Shaping a nanobody interface against bacterial ClpS

This site on the ATP-dependent Clp protease adapter protein ClpS posed a mixed chemical problem: its helices carried methionine, leucine and isoleucine side chains beside a polar, acidic loop. A binder had to cover nonpolar surface without leaving nearby polar groups short of hydrogen bonds.

Target sequence: MAERETLKTEPPRLYQVVMLNDDYTPMEFVIMVLQEYFKHDLEAATLIMLKIHHEGRGVCGVFTKDLAATKVELVLAAARRAGHPLQCIMEAA

Starting nanobody: QLQLVESGGGLVQAGGSMRLSCAASRNIRGSLMGWHRQAPGKQRELVAKIILGLVFDADSVKGRFTISRDNTKNTVYLQMNSLKVEDTAVYYCAAQLGIGSEFYWGQGTQVTVSS

Predicted starting complex, target first:
């Protein structure tokens, strides 16, 4: 017999994952990352990439703190494996 | 170093059509390619841009101009239909390769639309 215990004291703080431009990371790589790690379709990923390109930054998604940190780490690992200087951070939403 | 060379400009009557070509010196797949124009006394403005098959057009040319590319020829096109006198400008091919990168520009090709 399994019991579920729910503890709710306050809503979890949300964080946004943000990509920054850098002059060097290929646009196609950024689109691929947005599709694979943030589940955006091609059109949405391309629009977010264009925002990063033109404005210097763009929000990839909003998550709880631990999940946002995981997304940042996955993006940075993928970029470094591909040889790109892509910067990715998390911020309180 | 990326080089862009435009061709296809000239004189055309209002209501006519014209196709511009932009030959790139190397592979442009995955790059943001575009056409900009500059009329006398005005600032250069975006006309259309394309990346991975997604197309973005300026409102002033929507429905009349079509950007496309042939990756096998490293060439970008601008098909211009229903031309108006106000479309008269020098048309420039542009490329941006990385997020936040500067433009590579062609030399430009003159399009003159007469009434």
């Amino acid at each position: 017999m399994a019991e579920r215990e729910t503890l709710k004291t306050e809503p979890p703080r949300l964080y946004q994952v943000v990509m920054l431009n850098d002059d060097y990371t290929p646009m196609e790589f950024v689109i691929m990352v947005l599709q694979e790690y943030f589940k955006h379709d091609l059109e949405a990923a391309t629009l977010i990439m264009l925002k990063i390109h033109h404005e210097g930054r763009g929000v990839c998604g909003v998550f709880t703190k631990d999940l946002a940190a995981t997304k940042v780490e996955l993006v940075l690992a993928a970029a470094r494996r591909a040889g790109h200087p892509l910067q990715c951070i998390m911020e309180a939403a | 170093q990326l080089q862009l060379v435009e061709s296809g400009g000239g004189l055309v009557q209002a209501g006519g059509s014209m196709r511009l070509s932009c030959a790139a010196s190397r592979n442009i797949r995955g790059s943001l390619m575009g056409w900009h124009r500059q009329a006398p006394g005005k600032q250069r403005e975006l006309v259309a841009k394309i990346i991975l098959g997604l197309v973005f057009d300026a409102d002033s040319v929507k429905g009349r101009f079509t950007i496309s590319r042939d990756n096998t020829k490293n060439t970008v096109y601008l098909q211009m239909n229903s031309l108006k006198v106000e479309d008269t400008a020098v048309y420039y091919c542009a490329a941006q390769l990385g997020i936040g990168s500067e433009f590579y520009w062609g030399q430009g090709t003159q399009v003159t639309v007469s009434s």

All structures and outcomes here were computed by predicting each complex and assessing its interface, and none was measured. Numbering runs sequentially along each chain, without an antibody scheme, and substitutions always refer to the binder.

1. G30R replaced a CDR1 glycine that only grazed target Met27 and Glu28. The modelled interaction got much weaker, and no reliable binding pose emerged. Arginine may have been too bulky here, despite the acidic residue nearby.

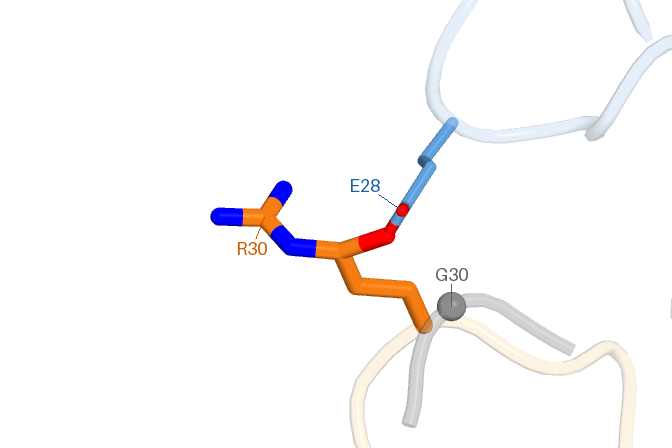
G30R beside target Glu28, with the old residue in gray, the new one in orange and the target in blue. Throughout, dashed lines are the polar contacts of just the one model drawn; some don't hold up in repeat predictions, and the text doesn't count them.

2. F56N+G100E changed a CDR2 phenylalanine resting on target Leu47 and Leu50, and a CDR3 glycine whose backbone hydrogen-bonded to target His53. The pair was predicted to be severely damaging, leaving the complex uncertain. Lost nonpolar packing or a new charge near the acidic loop could have been responsible.

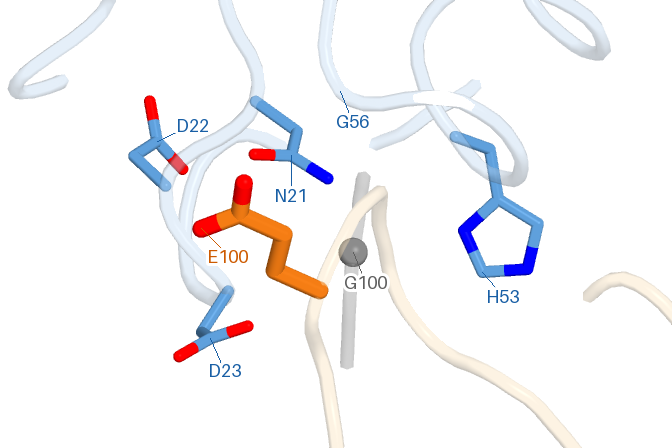
G100E, overlaid on the earlier pose, near target Asn21, Asp22, Asp23 and His53.

3. I99R altered a CDR3 isoleucine nestled among target Asn21, Asp22, Thr25, Met27, Val30 and Met49, with main-chain hydrogen bonds to Asp22, Asp23 and Thr25. The modelled interaction became far weaker, with no dependable pose. This partly nonpolar pocket probably could not accommodate a long, charged side chain.

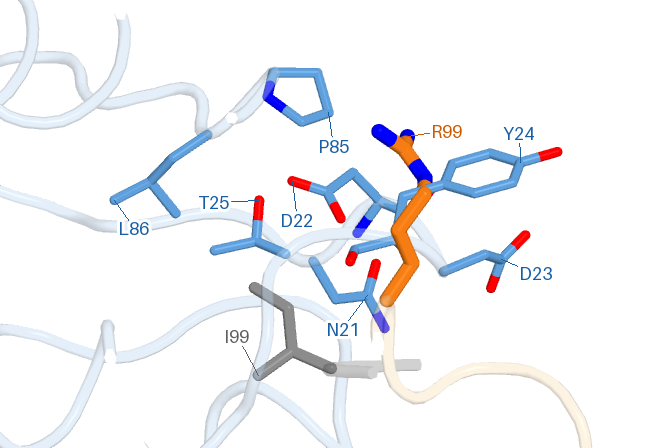
I99R, overlaid on the earlier pose, near target Asn21, Asp22, Asp23 and Thr25.

4. L54W enlarged a CDR2 leucine lying against target Glu43 and Thr46. The modelled interaction got weaker. Tryptophan kept both partners and reached target Leu50, but despite gains elsewhere, binder Leu32, Lys49 and Phe56 lost contact with target Leu50, His54 and Leu47, respectively. The large ring seemed to displace its neighbours.

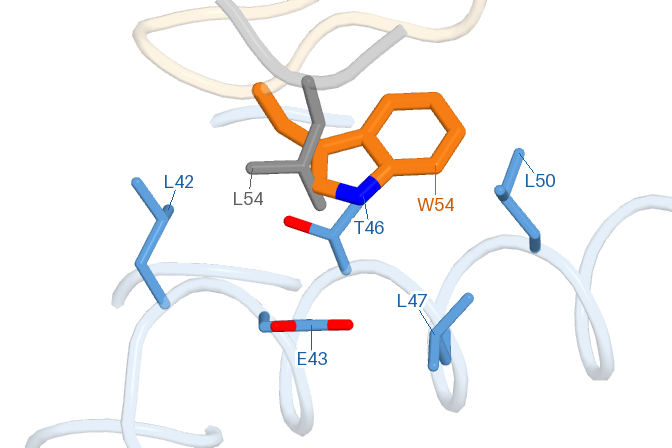
L54W beside target Glu43, Thr46, Leu47 and Leu50.

5. I99F put an aromatic ring where isoleucine had touched target Met27, Val30 and Met49. It was predicted to be highly damaging, and the binder could not be placed reliably. The rigid ring may have been too large for the pocket.

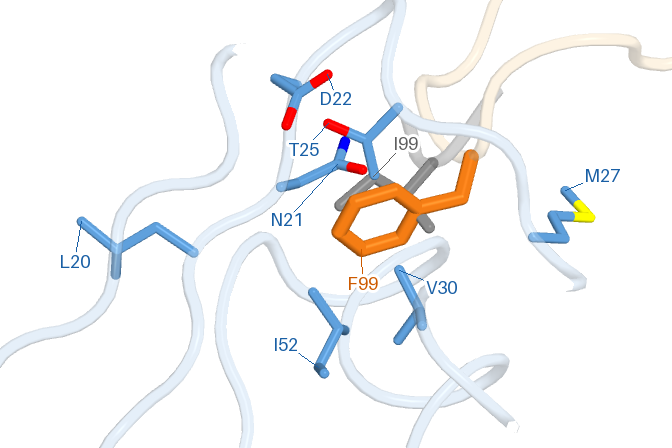
I99F among target Leu20, Met27, Val30 and Ile52.

6. L32Q exchanged a CDR1 leucine, in contact with target Met27 and Leu50, for glutamine. The result was a much weaker modelled interaction and an unsettled pose. An amide would probably shed water here without finding replacement hydrogen bonds.

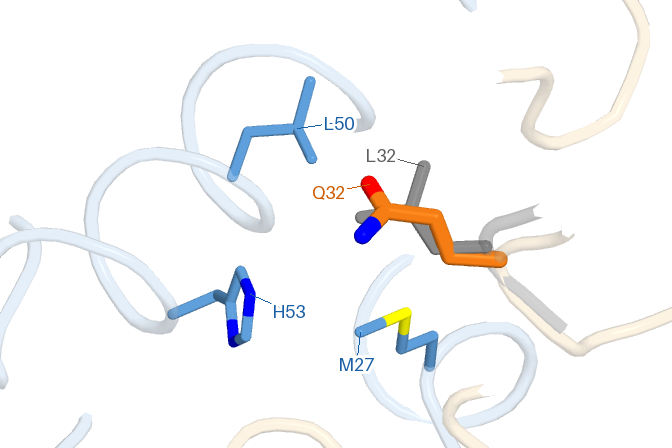
L32Q near target Met27, Leu50 and His53.

7. I99L moved the branch point of the side chain facing target Met27, Val30 and Met49. It was predicted to be tolerated, but was not carried forward. Leucine retained the main-chain hydrogen bonds and traded packing against target Asp22 and Met27 for Ile52 and His53. Similar size and hydrophobicity likely made the exchange even.

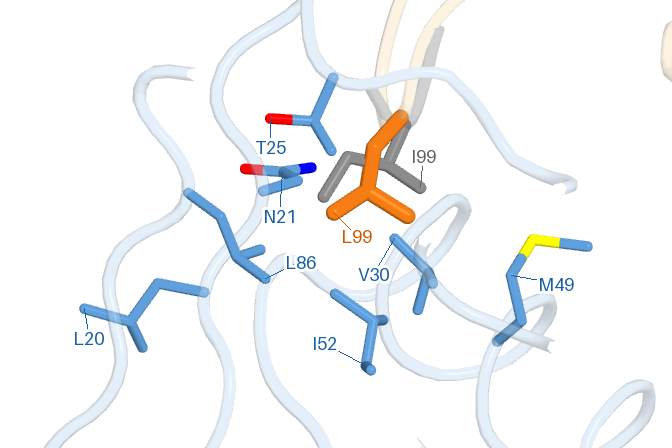
I99L among target Asn21, Val30, Met49 and Ile52.

8. K49H replaced the CDR2 lysine that hydrogen-bonded to target His54. The modelled interaction weakened sharply, and no trustworthy pose remained. Histidine, shorter and mostly neutral, may have been unable to reproduce that bond.

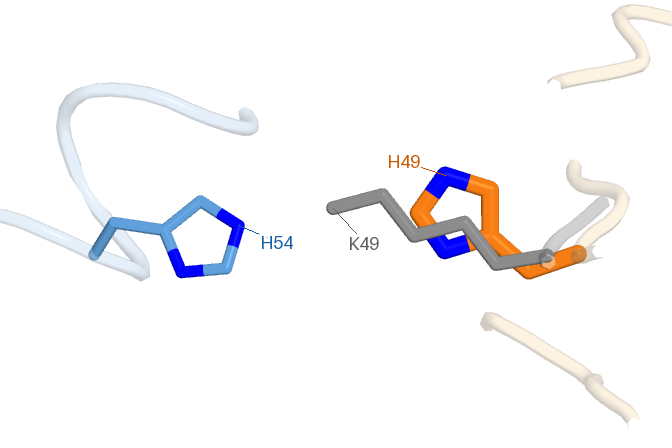
K49H beside target His54.

9. I51L swapped a CDR2 isoleucine touching target Met27 for its isomer. This was predicted to be severely damaging, with no well-defined complex. Because hydrophobicity hardly changed, isoleucine's branching near the backbone may have mattered for fit or loop shape.

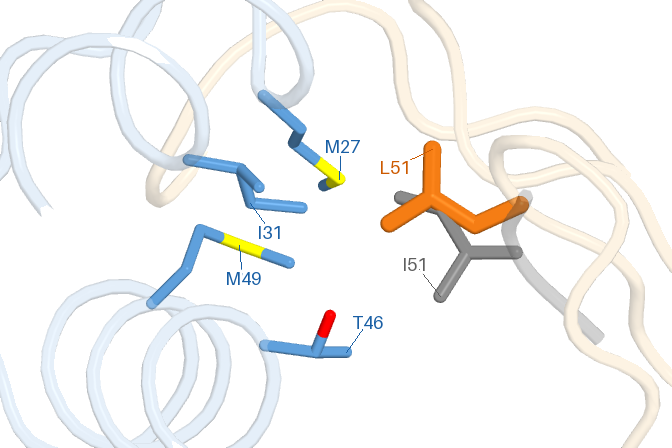
I51L near target Met27, Ile31, Thr46 and Met49.

10. L32P introduced proline where leucine had met target Met27 and Leu50. The modelled interaction got far weaker, and the pose was uncertain. As with glutamine, leucine's packing was probably missed, and proline may also have distorted the backbone.

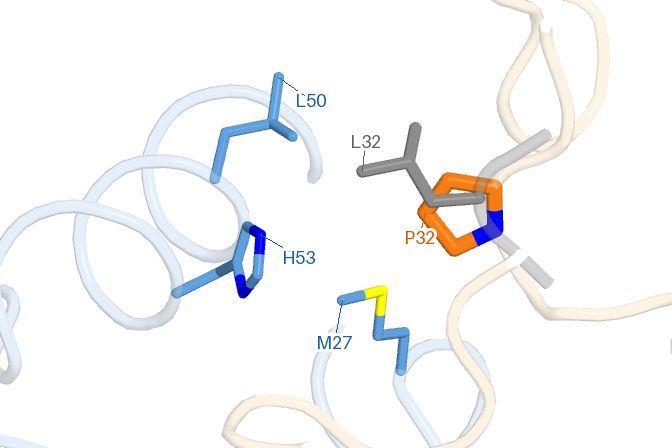
L32P near target Met27, Leu50 and His53.

11. G98N added a side chain to a CDR3 glycine that brushed target Asp23, Tyr24, Thr25, Met27 and His53. The modelled interaction got stronger, and this variant became the working design. Asn98 hydrogen-bonded to the backbone of target Asp23 and packed against Asp23, Tyr24 and Thr25, suggesting that a small amide suited this polar loop. Binder Ile99 also reached target Ile52, while binder Ser101 lost its packing against Asp23.

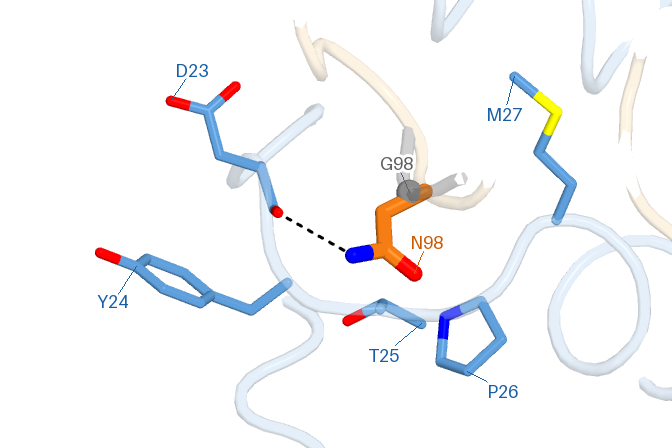
G98N alongside target Asp23, Tyr24 and Thr25.

12. G30A+L97I changed the glycine skimming target Met27 and Glu28, and a CDR3 leucine with a main-chain hydrogen bond to Met27. The pair was predicted to be tolerated, and the working design stayed unchanged. Ala30 touched target Glu28, some CDR2 contacts shifted, and Ile97 kept the hydrogen bond, which presumably depended little on its side chain.

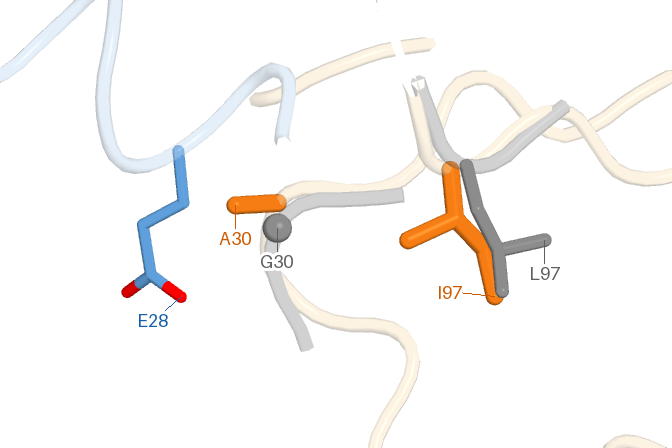
G30A+L97I shown with target Glu28.

13. F56D+I99L replaced the ring on target Leu47 and Leu50 together with the isoleucine in the pocket. The modelled interaction became weaker. Asp56 made no lasting contact, Leu99 stayed in the pocket, and binder positions 98 and 99 lost their hydrogen bonds to target Asp23. Since I99L alone had been tolerated in the starting design, aspartate facing nonpolar surface was the likelier cause.

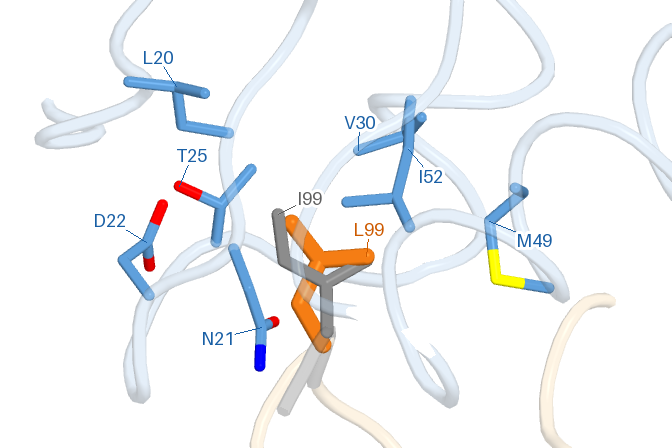
I99L among target Asn21, Thr25, Val30, Met49 and Ile52.

14. G53T altered a CDR2 glycine with no consistent target contact. The modelled interaction stayed about the same, and the substitution was not kept. Threonine only grazed target Leu42, apparently too lightly to matter.

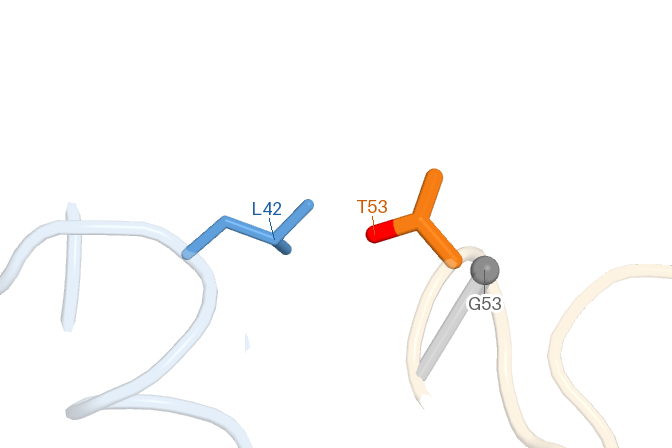
G53T beside target Leu42.

15. L97P+S101G changed the leucine backbone-bonded to target Met27 and a CDR3 serine lightly touching target Asp23 and His53. This variant was predicted to be tolerated and was not adopted. Both positions kept their contacts, and the backbone of binder Glu102 gained a hydrogen bond to target Asp23. Proline lacks an amide hydrogen, so position 97 probably bonded through its carbonyl.

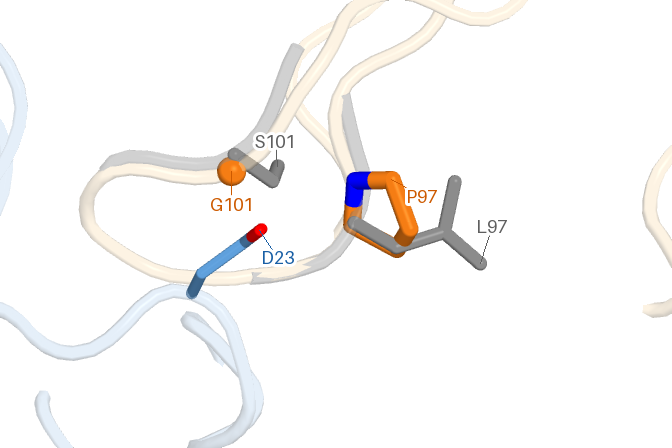
L97P+S101G shown with target Asp23.

16. I99E placed a carboxylate where isoleucine had contacted target Asp22, Val30, Met49 and Ile52, among others. A far weaker modelled interaction followed, without a reliable pose. Burying negative charge beside an acidic loop was probably costly.

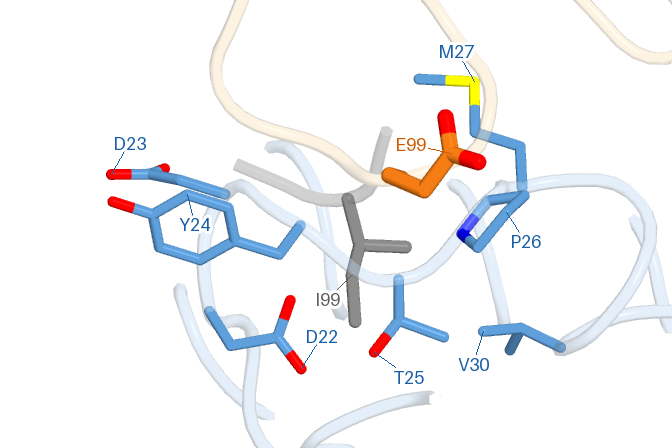
I99E, overlaid on the earlier pose, near target Asp22, Asp23, Met27 and Val30.

17. L54V+S101G shortened the leucine on target Glu43 and Thr46 and removed the serine side chain near target Asp23 and His53. The pair was predicted to be advantageous and entered the working design. Val54 added target Leu42 to its partners, while Gly101 remained peripheral. Binder Ile51, Leu52 and Phe56 gained packing against target Ile31, Glu28 and Thr46, respectively. Valine may have let CDR2 settle closer, although neither substitution was tested alone.

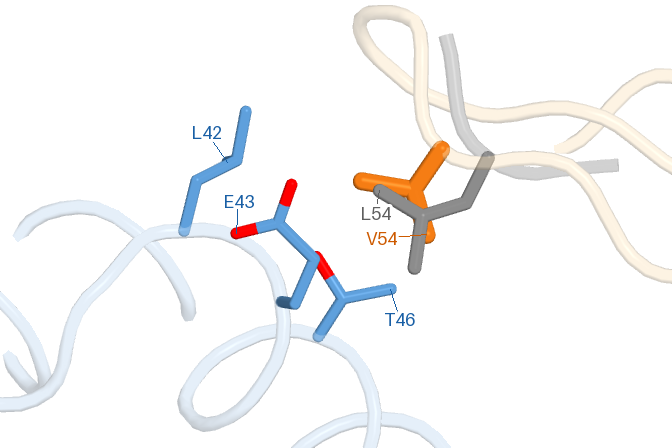
L54V beside target Leu42, Glu43 and Thr46.

18. F103P replaced a CDR3 phenylalanine that had no persistent target contact. The modelled interaction got stronger, and the substitution was kept. Pro103 made no steady contact either, but binder Gln96 reached target Met27, and the backbones of binder Ile99 and Gly100 bonded to target His53 and Asn21, respectively. Gln96 lost its hydrogen bond to target His53, and Ile99 its contacts with target Asp23 and Ile52. These exchanges did not clearly explain the gain, though proline may have favored a suitable loop shape.

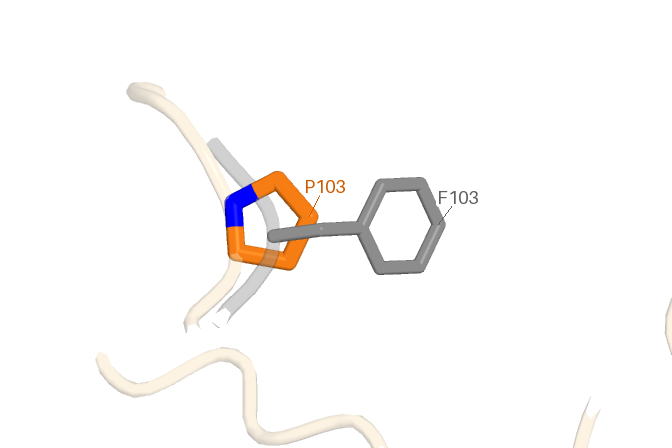
F103P, with no target residue close enough to be drawn.

The best design overall carried L54V+G98N+S101G+F103P. Its modelled interaction was much stronger than that of the starting nanobody, and its interface was predicted with confidence.

Final sequence: QLQLVESGGGLVQAGGSMRLSCAASRNIRGSLMGWHRQAPGKQRELVAKIILGVVFDADSVKGRFTISRDNTKNTVYLQMNSLKVEDTAVYYCAAQLNIGGEPYWGQGTQVTVSS

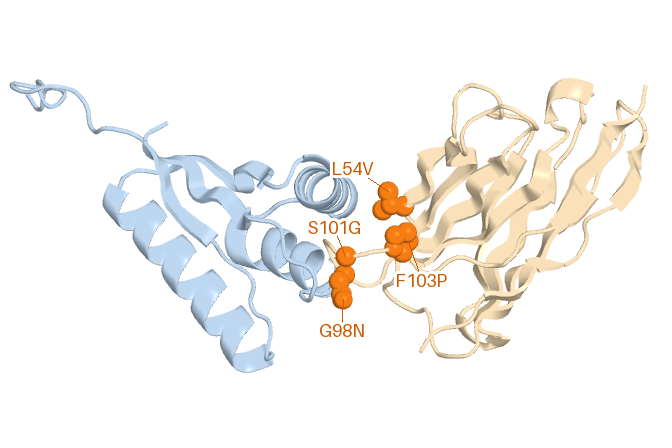
The final complex, with ClpS in pale blue, the nanobody in pale orange and the substituted side chains as orange spheres.

The predictions favored a CDR3 that hydrogen-bonded along the target's polar loop, largely through its backbone, with asparagine at binder position 98 and isoleucine or leucine at 99 to fill the pocket by target Val30 and Met49. Proline was favored at binder position 103, away from the contact surface. Against the helices, the preferred binder residues were nonpolar: Leu32 and Ile51 on target Met27, Leu52 on Ile31, Phe56 on Leu47 and Leu50, and a compact Val54, which came paired with Gly101. Binder Arg29 supplied a salt bridge to target Glu28.

The predictions argued against charged or aromatic residues at binder position 99, bulk at 30 or 54, and probably polar replacements at 56. They also favored leaving Leu32, Lys49 and Ile51 in place, since even the conservative I51L was predicted to be severely damaging.